# Antibody Fv mutations at an interface with ribosomal protein uL23

The starting design is an antibody Fv modelled against large ribosomal subunit protein uL23 from Syntrophus aciditrophicus, with most of the contact coming from its heavy chain. All structures and effects on binding described here are inferred by computation, and none has been measured.

Target sequence: MTELHQIVKRMLVTEKSTLEKDEKNKYYFEVDRRANKIEIRKAVERLLKVTVDDVHVINIKGKKKRTGRIIGKRRDWKKAVVTLAQGNTIDIYHGV

Starting design: VH: EVKLQQSGAELARPGTSVKLSCKASGYIFDIQSMQWIKQRPGQGLEWIGAVNPLKGKTRFSQKFKGKATLTADKSSSTAYMQLSSLSSEDSAVYFCARQGLSTSKDSHFAFDYWGQGTSVTVSA VL: DIVMTQSQKFMSTSIGDRVSITCKASQNTDGNTAWYQQKPGQSPKLLIYSASKRHTGVPDRFIGSESGTDFTLTISNMQSEDLADYFCQQSTSSSSAFGAGTKLELK

Antibody residues are marked HC (heavy chain) or LC (light chain) and numbered sequentially along each chain. Residues without a prefix belong to the target.

In CDR-H1, HC I28 rests against V8, R10 and F29, and HC I31 against M11, L48 and I92. CDR-H2 reaches V13 and the target's C-terminal tail, where HC N52, HC K57 and HC R59 gather around V96. CDR-H3 runs alongside residues G87 to D91, with backbone hydrogen bonds from HC S102 to D91 and from HC S104 to T89. LC S93 touches H94.

Each step is compared with the parent sequence, meaning the best design up to that point.

## Step 1. HC G26L

HC G26, in CDR-H1, only grazes the helical residue H5. With leucine here, predicted binding is about the same, and the parent sequence is retained. The new side chain does settle against H5, but this contact at the rim of the site appears to be worth little.

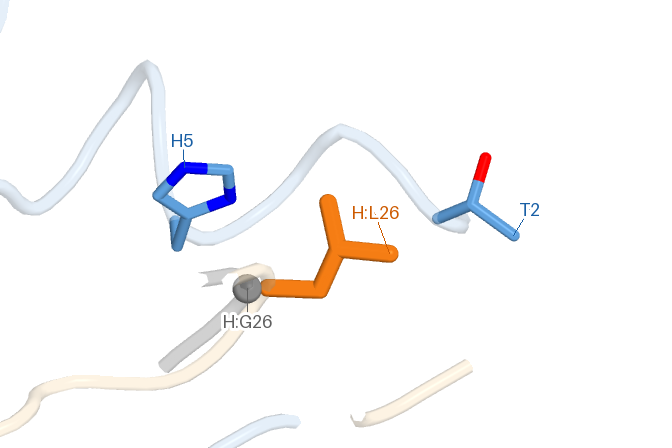
HC G26L near target T2 and H5, with the old side chain in gray, the new one in orange and target residues in blue. Only one of the repeated predictions is pictured each time, with dashes for its possible hydrogen bonds; the text goes by what most predictions agree on, which may be fewer bonds.

## Step 2. HC K57M

HC K57, in CDR-H2, lies against V96. The calculation has no clear preference for methionine over lysine, so the mutation is set aside. Methionine keeps the contact, suggesting that a long hydrocarbon stretch suffices and the charge is dispensable.

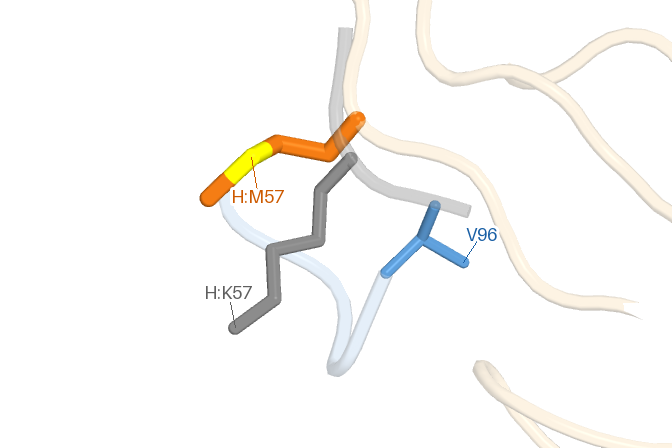
HC K57M beside target V96.

## Step 3. HC L101D

HC L101, in CDR-H3, makes nonpolar contact with L48 and I90. The aspartate variant is neither a better nor a poorer predicted binder and is not kept.

Both contacts disappear, and the residue's backbone hydrogen-bonds to H94 instead. Elsewhere, HC I28 reaches L48, HC K55 hydrogen-bonds to Y93 and HC S102 meets H94, while HC I31 loses I92, HC S104 loses N88 and LC S93 loses H94. The interface seems able to rearrange around the shorter, charged side chain, with gains offsetting losses.

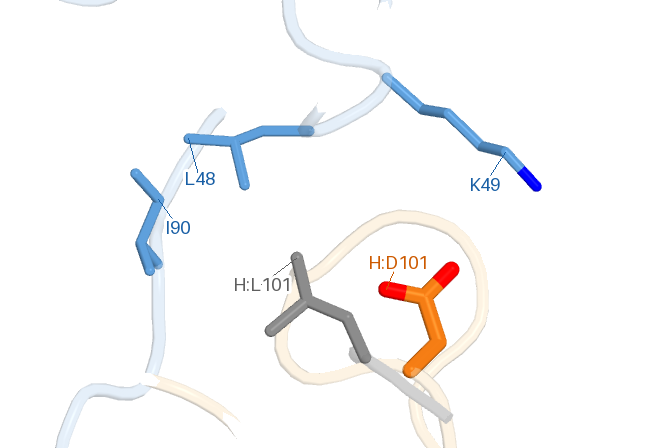
HC L101D with target L48, K49 and I90.

## Step 4. HC I31T

HC I31, in CDR-H1, sits among M11, L48 and I92. Threonine leaves predicted binding essentially level, and isoleucine stays. The smaller residue still meets M11 and L48 but misses I92, while HC L101 loses I90 and HC T103 loses V50. Threonine's similar branched shape may preserve enough of the fit.

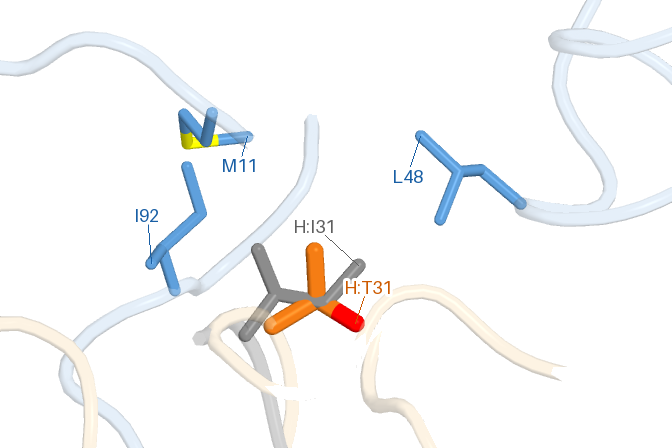
HC I31T among target M11, L48 and I92.

## Step 5. HC S104G

HC S104, in CDR-H3, hydrogen-bonds to the backbone of G87 and T89, including a main-chain pairing with T89, and touches N88. The glycine variant is a better predicted binder and becomes the parent sequence.

Glycine retains only a backbone hydrogen bond to T89, and HC K105 gives up its hydrogen bond to N88. A tally of contacts therefore does not explain the gain. Having no side chain and greater backbone freedom may let the loop lie more comfortably along the target.

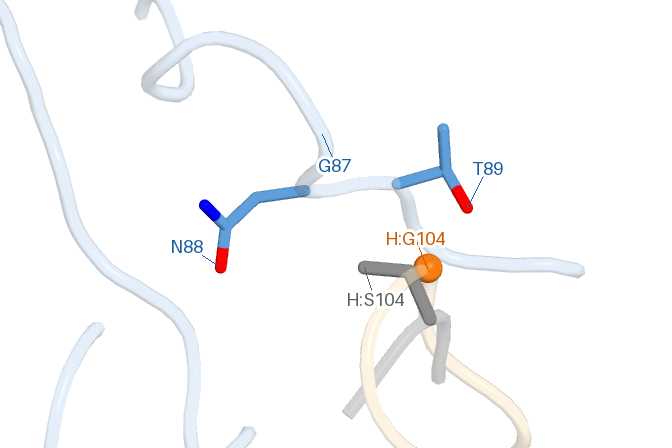
HC S104G alongside target G87, N88 and T89.

## Step 6. HC G104K

The newly introduced HC G104 holds T89 through its backbone. Lysine at this position is strongly disfavored by the calculation, so glycine remains. The variant cannot be placed reliably on the target, leaving no contacts to interpret. The order of glycine, then serine, then lysine suggests a close backbone approach with little room for a side chain, although lysine's charge could also contribute.

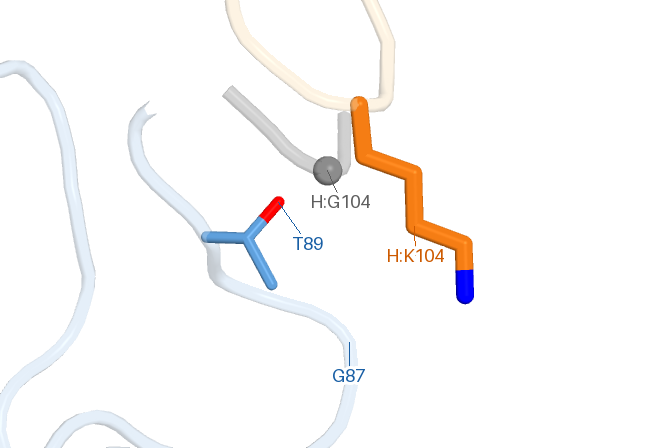
HC G104K with target G87 and T89.

## Step 7. LC T29V

LC T29, in CDR-L1, has no lasting contact with the target. Exchanging it for valine makes little difference to predicted binding, and the parent sequence stands. Valine also stays clear of the target, which probably explains the indifference.

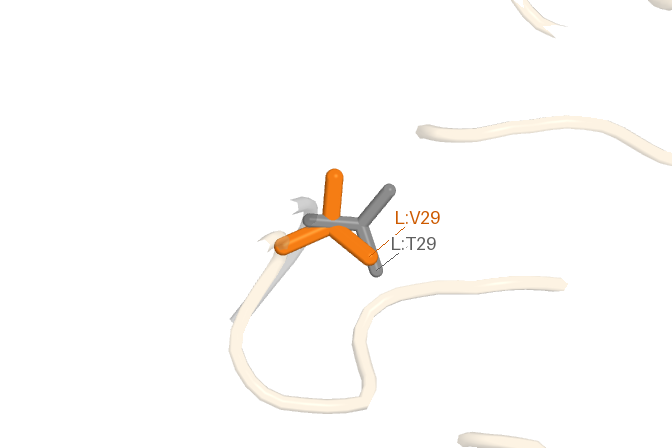
LC T29V, with no target residue close enough to be drawn.

## Step 8. HC K55N

HC K55, in CDR-H2, leans against Y93. Asparagine is neither favored nor disfavored by the calculation and is not adopted. The shorter side chain only brushes Y93 and V96, so lysine's contact with the aromatic residue appears to contribute little.

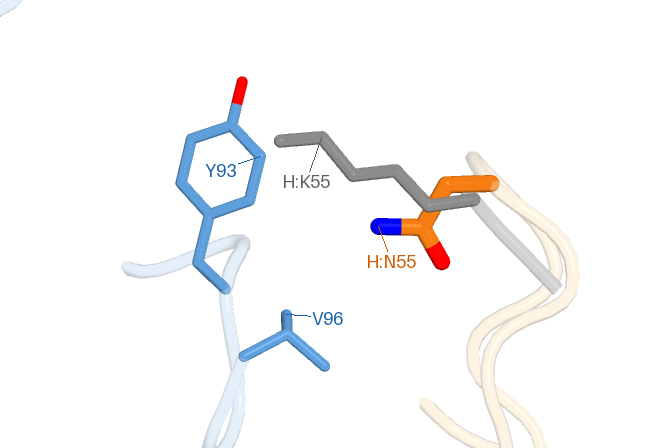
HC K55N near target Y93 and V96.

## Step 9. HC T58L

HC T58, in CDR-H2, makes marginal contact with V96. The leucine variant is a comparable predicted binder, which leaves the parent sequence unchanged. Leucine itself does not engage the target consistently. HC A50 now meets V96, and HC Q99 and HC S107 form hydrogen bonds to H94, yet these additions bring no evident benefit.

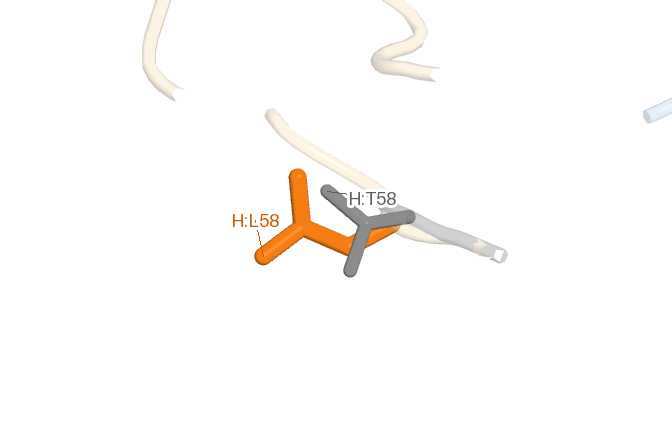
HC T58L, with no target residue near enough to be shown.

## Step 10. HC L101Y

HC L101 still rests against L48 and I90 in the parent sequence. Tyrosine makes the design a poorer predicted binder and is discarded.

Tyrosine keeps both contacts and adds a hydrogen bond to the L48 backbone, while HC D30 gains one to the M11 backbone. However, the main-chain bond between HC S102 and D91 is lost. Since the smaller aspartate is tolerated, the likely problem is bulk, with the ring nudging CDR-H3 out of its backbone pairing.

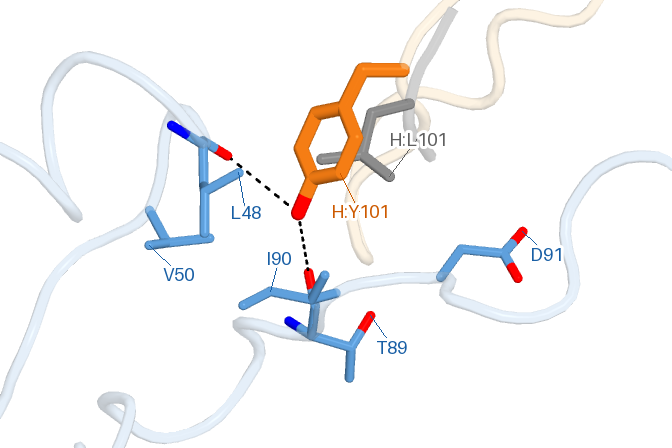
HC L101Y with target L48, V50, T89, I90 and D91.

## Step 11. LC T56A

LC T56, in CDR-L2, skims K49. The calculation treats alanine much like threonine, and the mutation is dropped. The faint contact vanishes, consistent with a position that bears little of the interface.

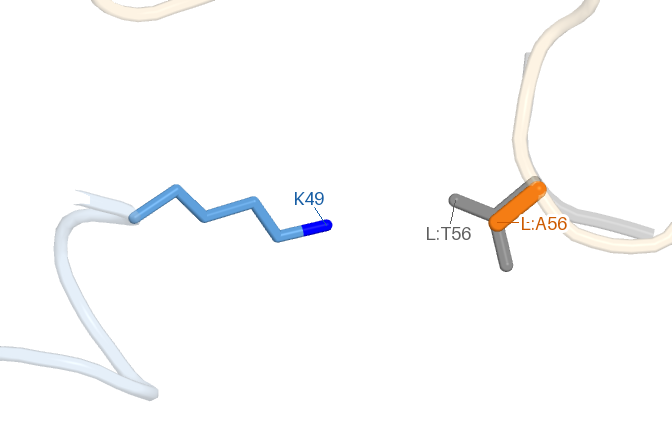
LC T56A near target K49.

## Step 12. HC G26S

In the current parent sequence, HC G26 lightly touches H5 and L47. Predicted binding hardly moves with serine, so glycine is kept. Serine makes the same glancing contacts, and LC S93 picks up a hydrogen bond to the G95 backbone. Together with step 1, this suggests a permissive edge position.

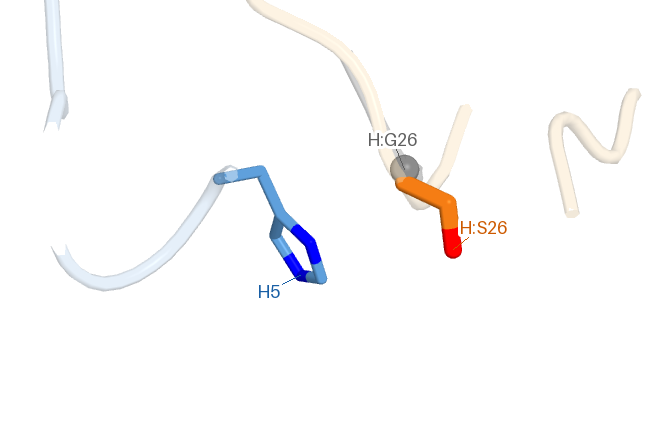
HC G26S beside target H5.

## Step 13. HC I28W

HC I28, in CDR-H1, now contacts V8, R10 and L47. The calculation disfavors tryptophan, and isoleucine is retained.

Tryptophan extends the contact to H5, K9, F29 and L48 and hydrogen-bonds to the K9 backbone, while the HC G26 backbone bonds to H5. Meanwhile, HC I31 loses L48, HC L54 loses I92, and a hydrogen bond from HC N52 to the I92 backbone disappears. The large ring plausibly wins its own contacts by displacing its neighbors from the hydrophobic patch.

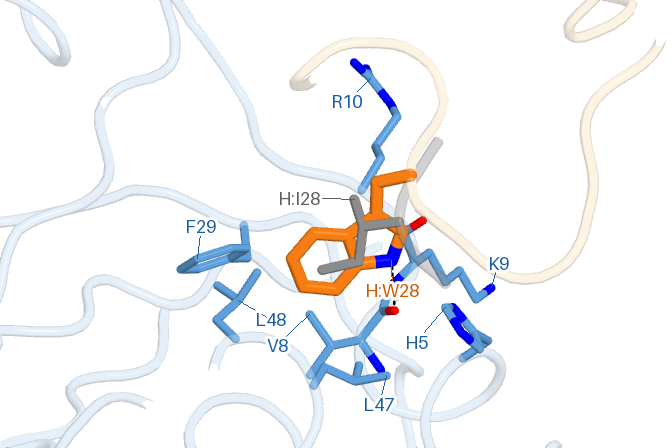
HC I28W with target H5, V8, K9, R10, F29, L47 and L48.

## Step 14. HC D30N

HC D30, in CDR-H1, is only loosely in touch with the strand residues R10 and M11. Asparagine yields a better predicted binder, and the mutation joins HC G104 in the parent sequence.

The new residue hydrogen-bonds to the M11 backbone. A neutral amide can donate as well as accept hydrogen bonds and is cheaper to shield from water than a carboxylate. It probably suits this strand better for those reasons, despite the positive charge of nearby R10.

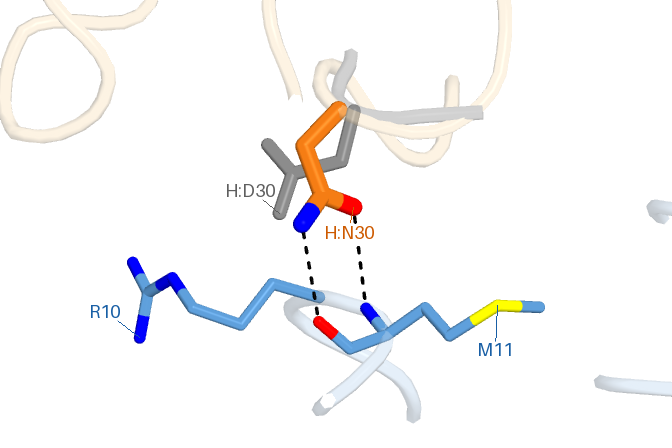
HC D30N beside target R10 and M11.

## Step 15. HC N52L

HC N52, in CDR-H2, lies against V96. Leucine is favored by the calculation and is carried forward. The contact partner is still V96, so any explanation rests on chemistry: a nonpolar side chain of similar size probably matches valine better than a polar amide does.

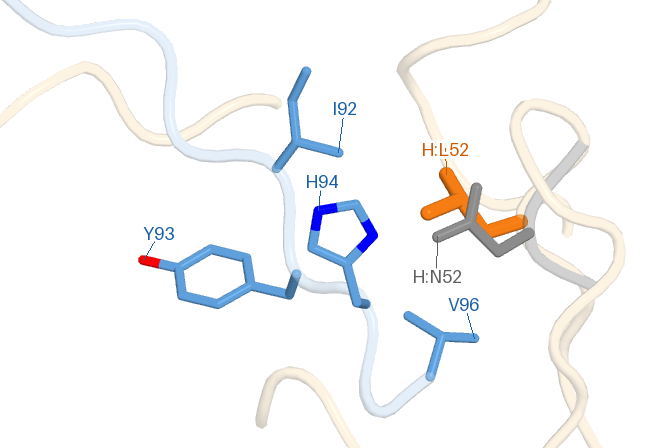
HC N52L with target I92, Y93, H94 and V96.

## Step 16. HC F109Y

HC F109, in CDR-H3, contacts Y93. As a predicted binder, the tyrosine variant is on a par with the parent sequence, which is retained. Tyrosine does not maintain the contact, suggesting that this aromatic pairing is not essential.

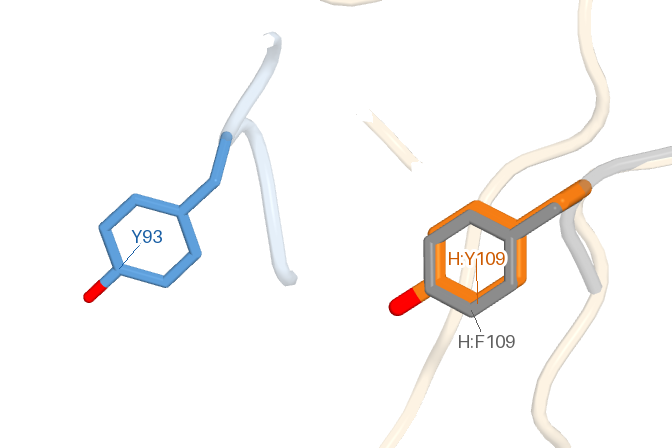
HC F109Y near target Y93.

## The resulting design

The best design carries HC D30N, HC N52L and HC S104G. It is a far better predicted binder than the starting design, although confidence in its modelled interface is only moderate.

Final design: VH: EVKLQQSGAELARPGTSVKLSCKASGYIFNIQSMQWIKQRPGQGLEWIGAVLPLKGKTRFSQKFKGKATLTADKSSSTAYMQLSSLSSEDSAVYFCARQGLSTGKDSHFAFDYWGQGTSVTVSA VL: DIVMTQSQKFMSTSIGDRVSITCKASQNTDGNTAWYQQKPGQSPKLLIYSASKRHTGVPDRFIGSESGTDFTLTISNMQSEDLADYFCQQSTSSSSAFGAGTKLELK

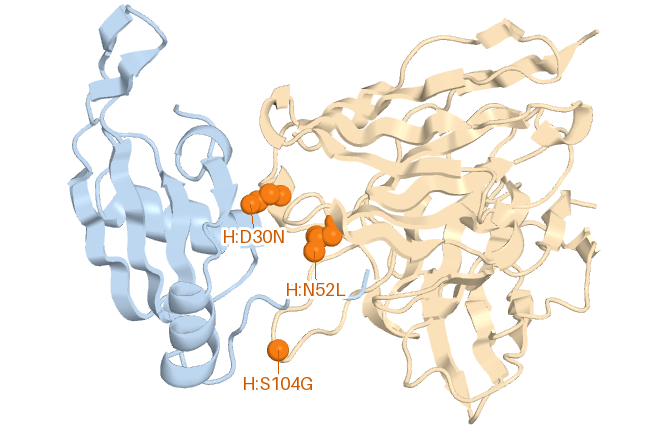
The whole final complex, with the target in pale blue, the binder in pale orange and the side chains that differ from the start as orange spheres.

## What the predictions favor against uL23

The predictions favor a heavy-chain interface that combines medium-sized nonpolar side chains with hydrogen bonds to the target's backbone. HC I28 covers V8, R10, L47 and L48, HC I31 covers M11, L48 and I92, and HC L101 meets L48 and I90. Threonine is tolerated at HC 31 and aspartate at HC 101. In CDR-H2, leucine is preferred to asparagine at HC 52, against V96, while HC L54 meets V13.

Beside the M11 backbone, the calculation prefers a neutral amide at HC 30 to a carboxylate. Along T89 to D91, it favors close backbone contact from HC S102, HC T103 and HC G104, with glycine the best residue tried at HC 104. The substitutions tried at HC 26, 55, 57, 58 and 109 and at LC 29 and 56 make little predicted difference.

The changes to avoid are lysine at HC 104 above all, then tryptophan at HC 28 and tyrosine at HC 101. In the models, both aromatic residues add contacts of their own but cost the interface others nearby.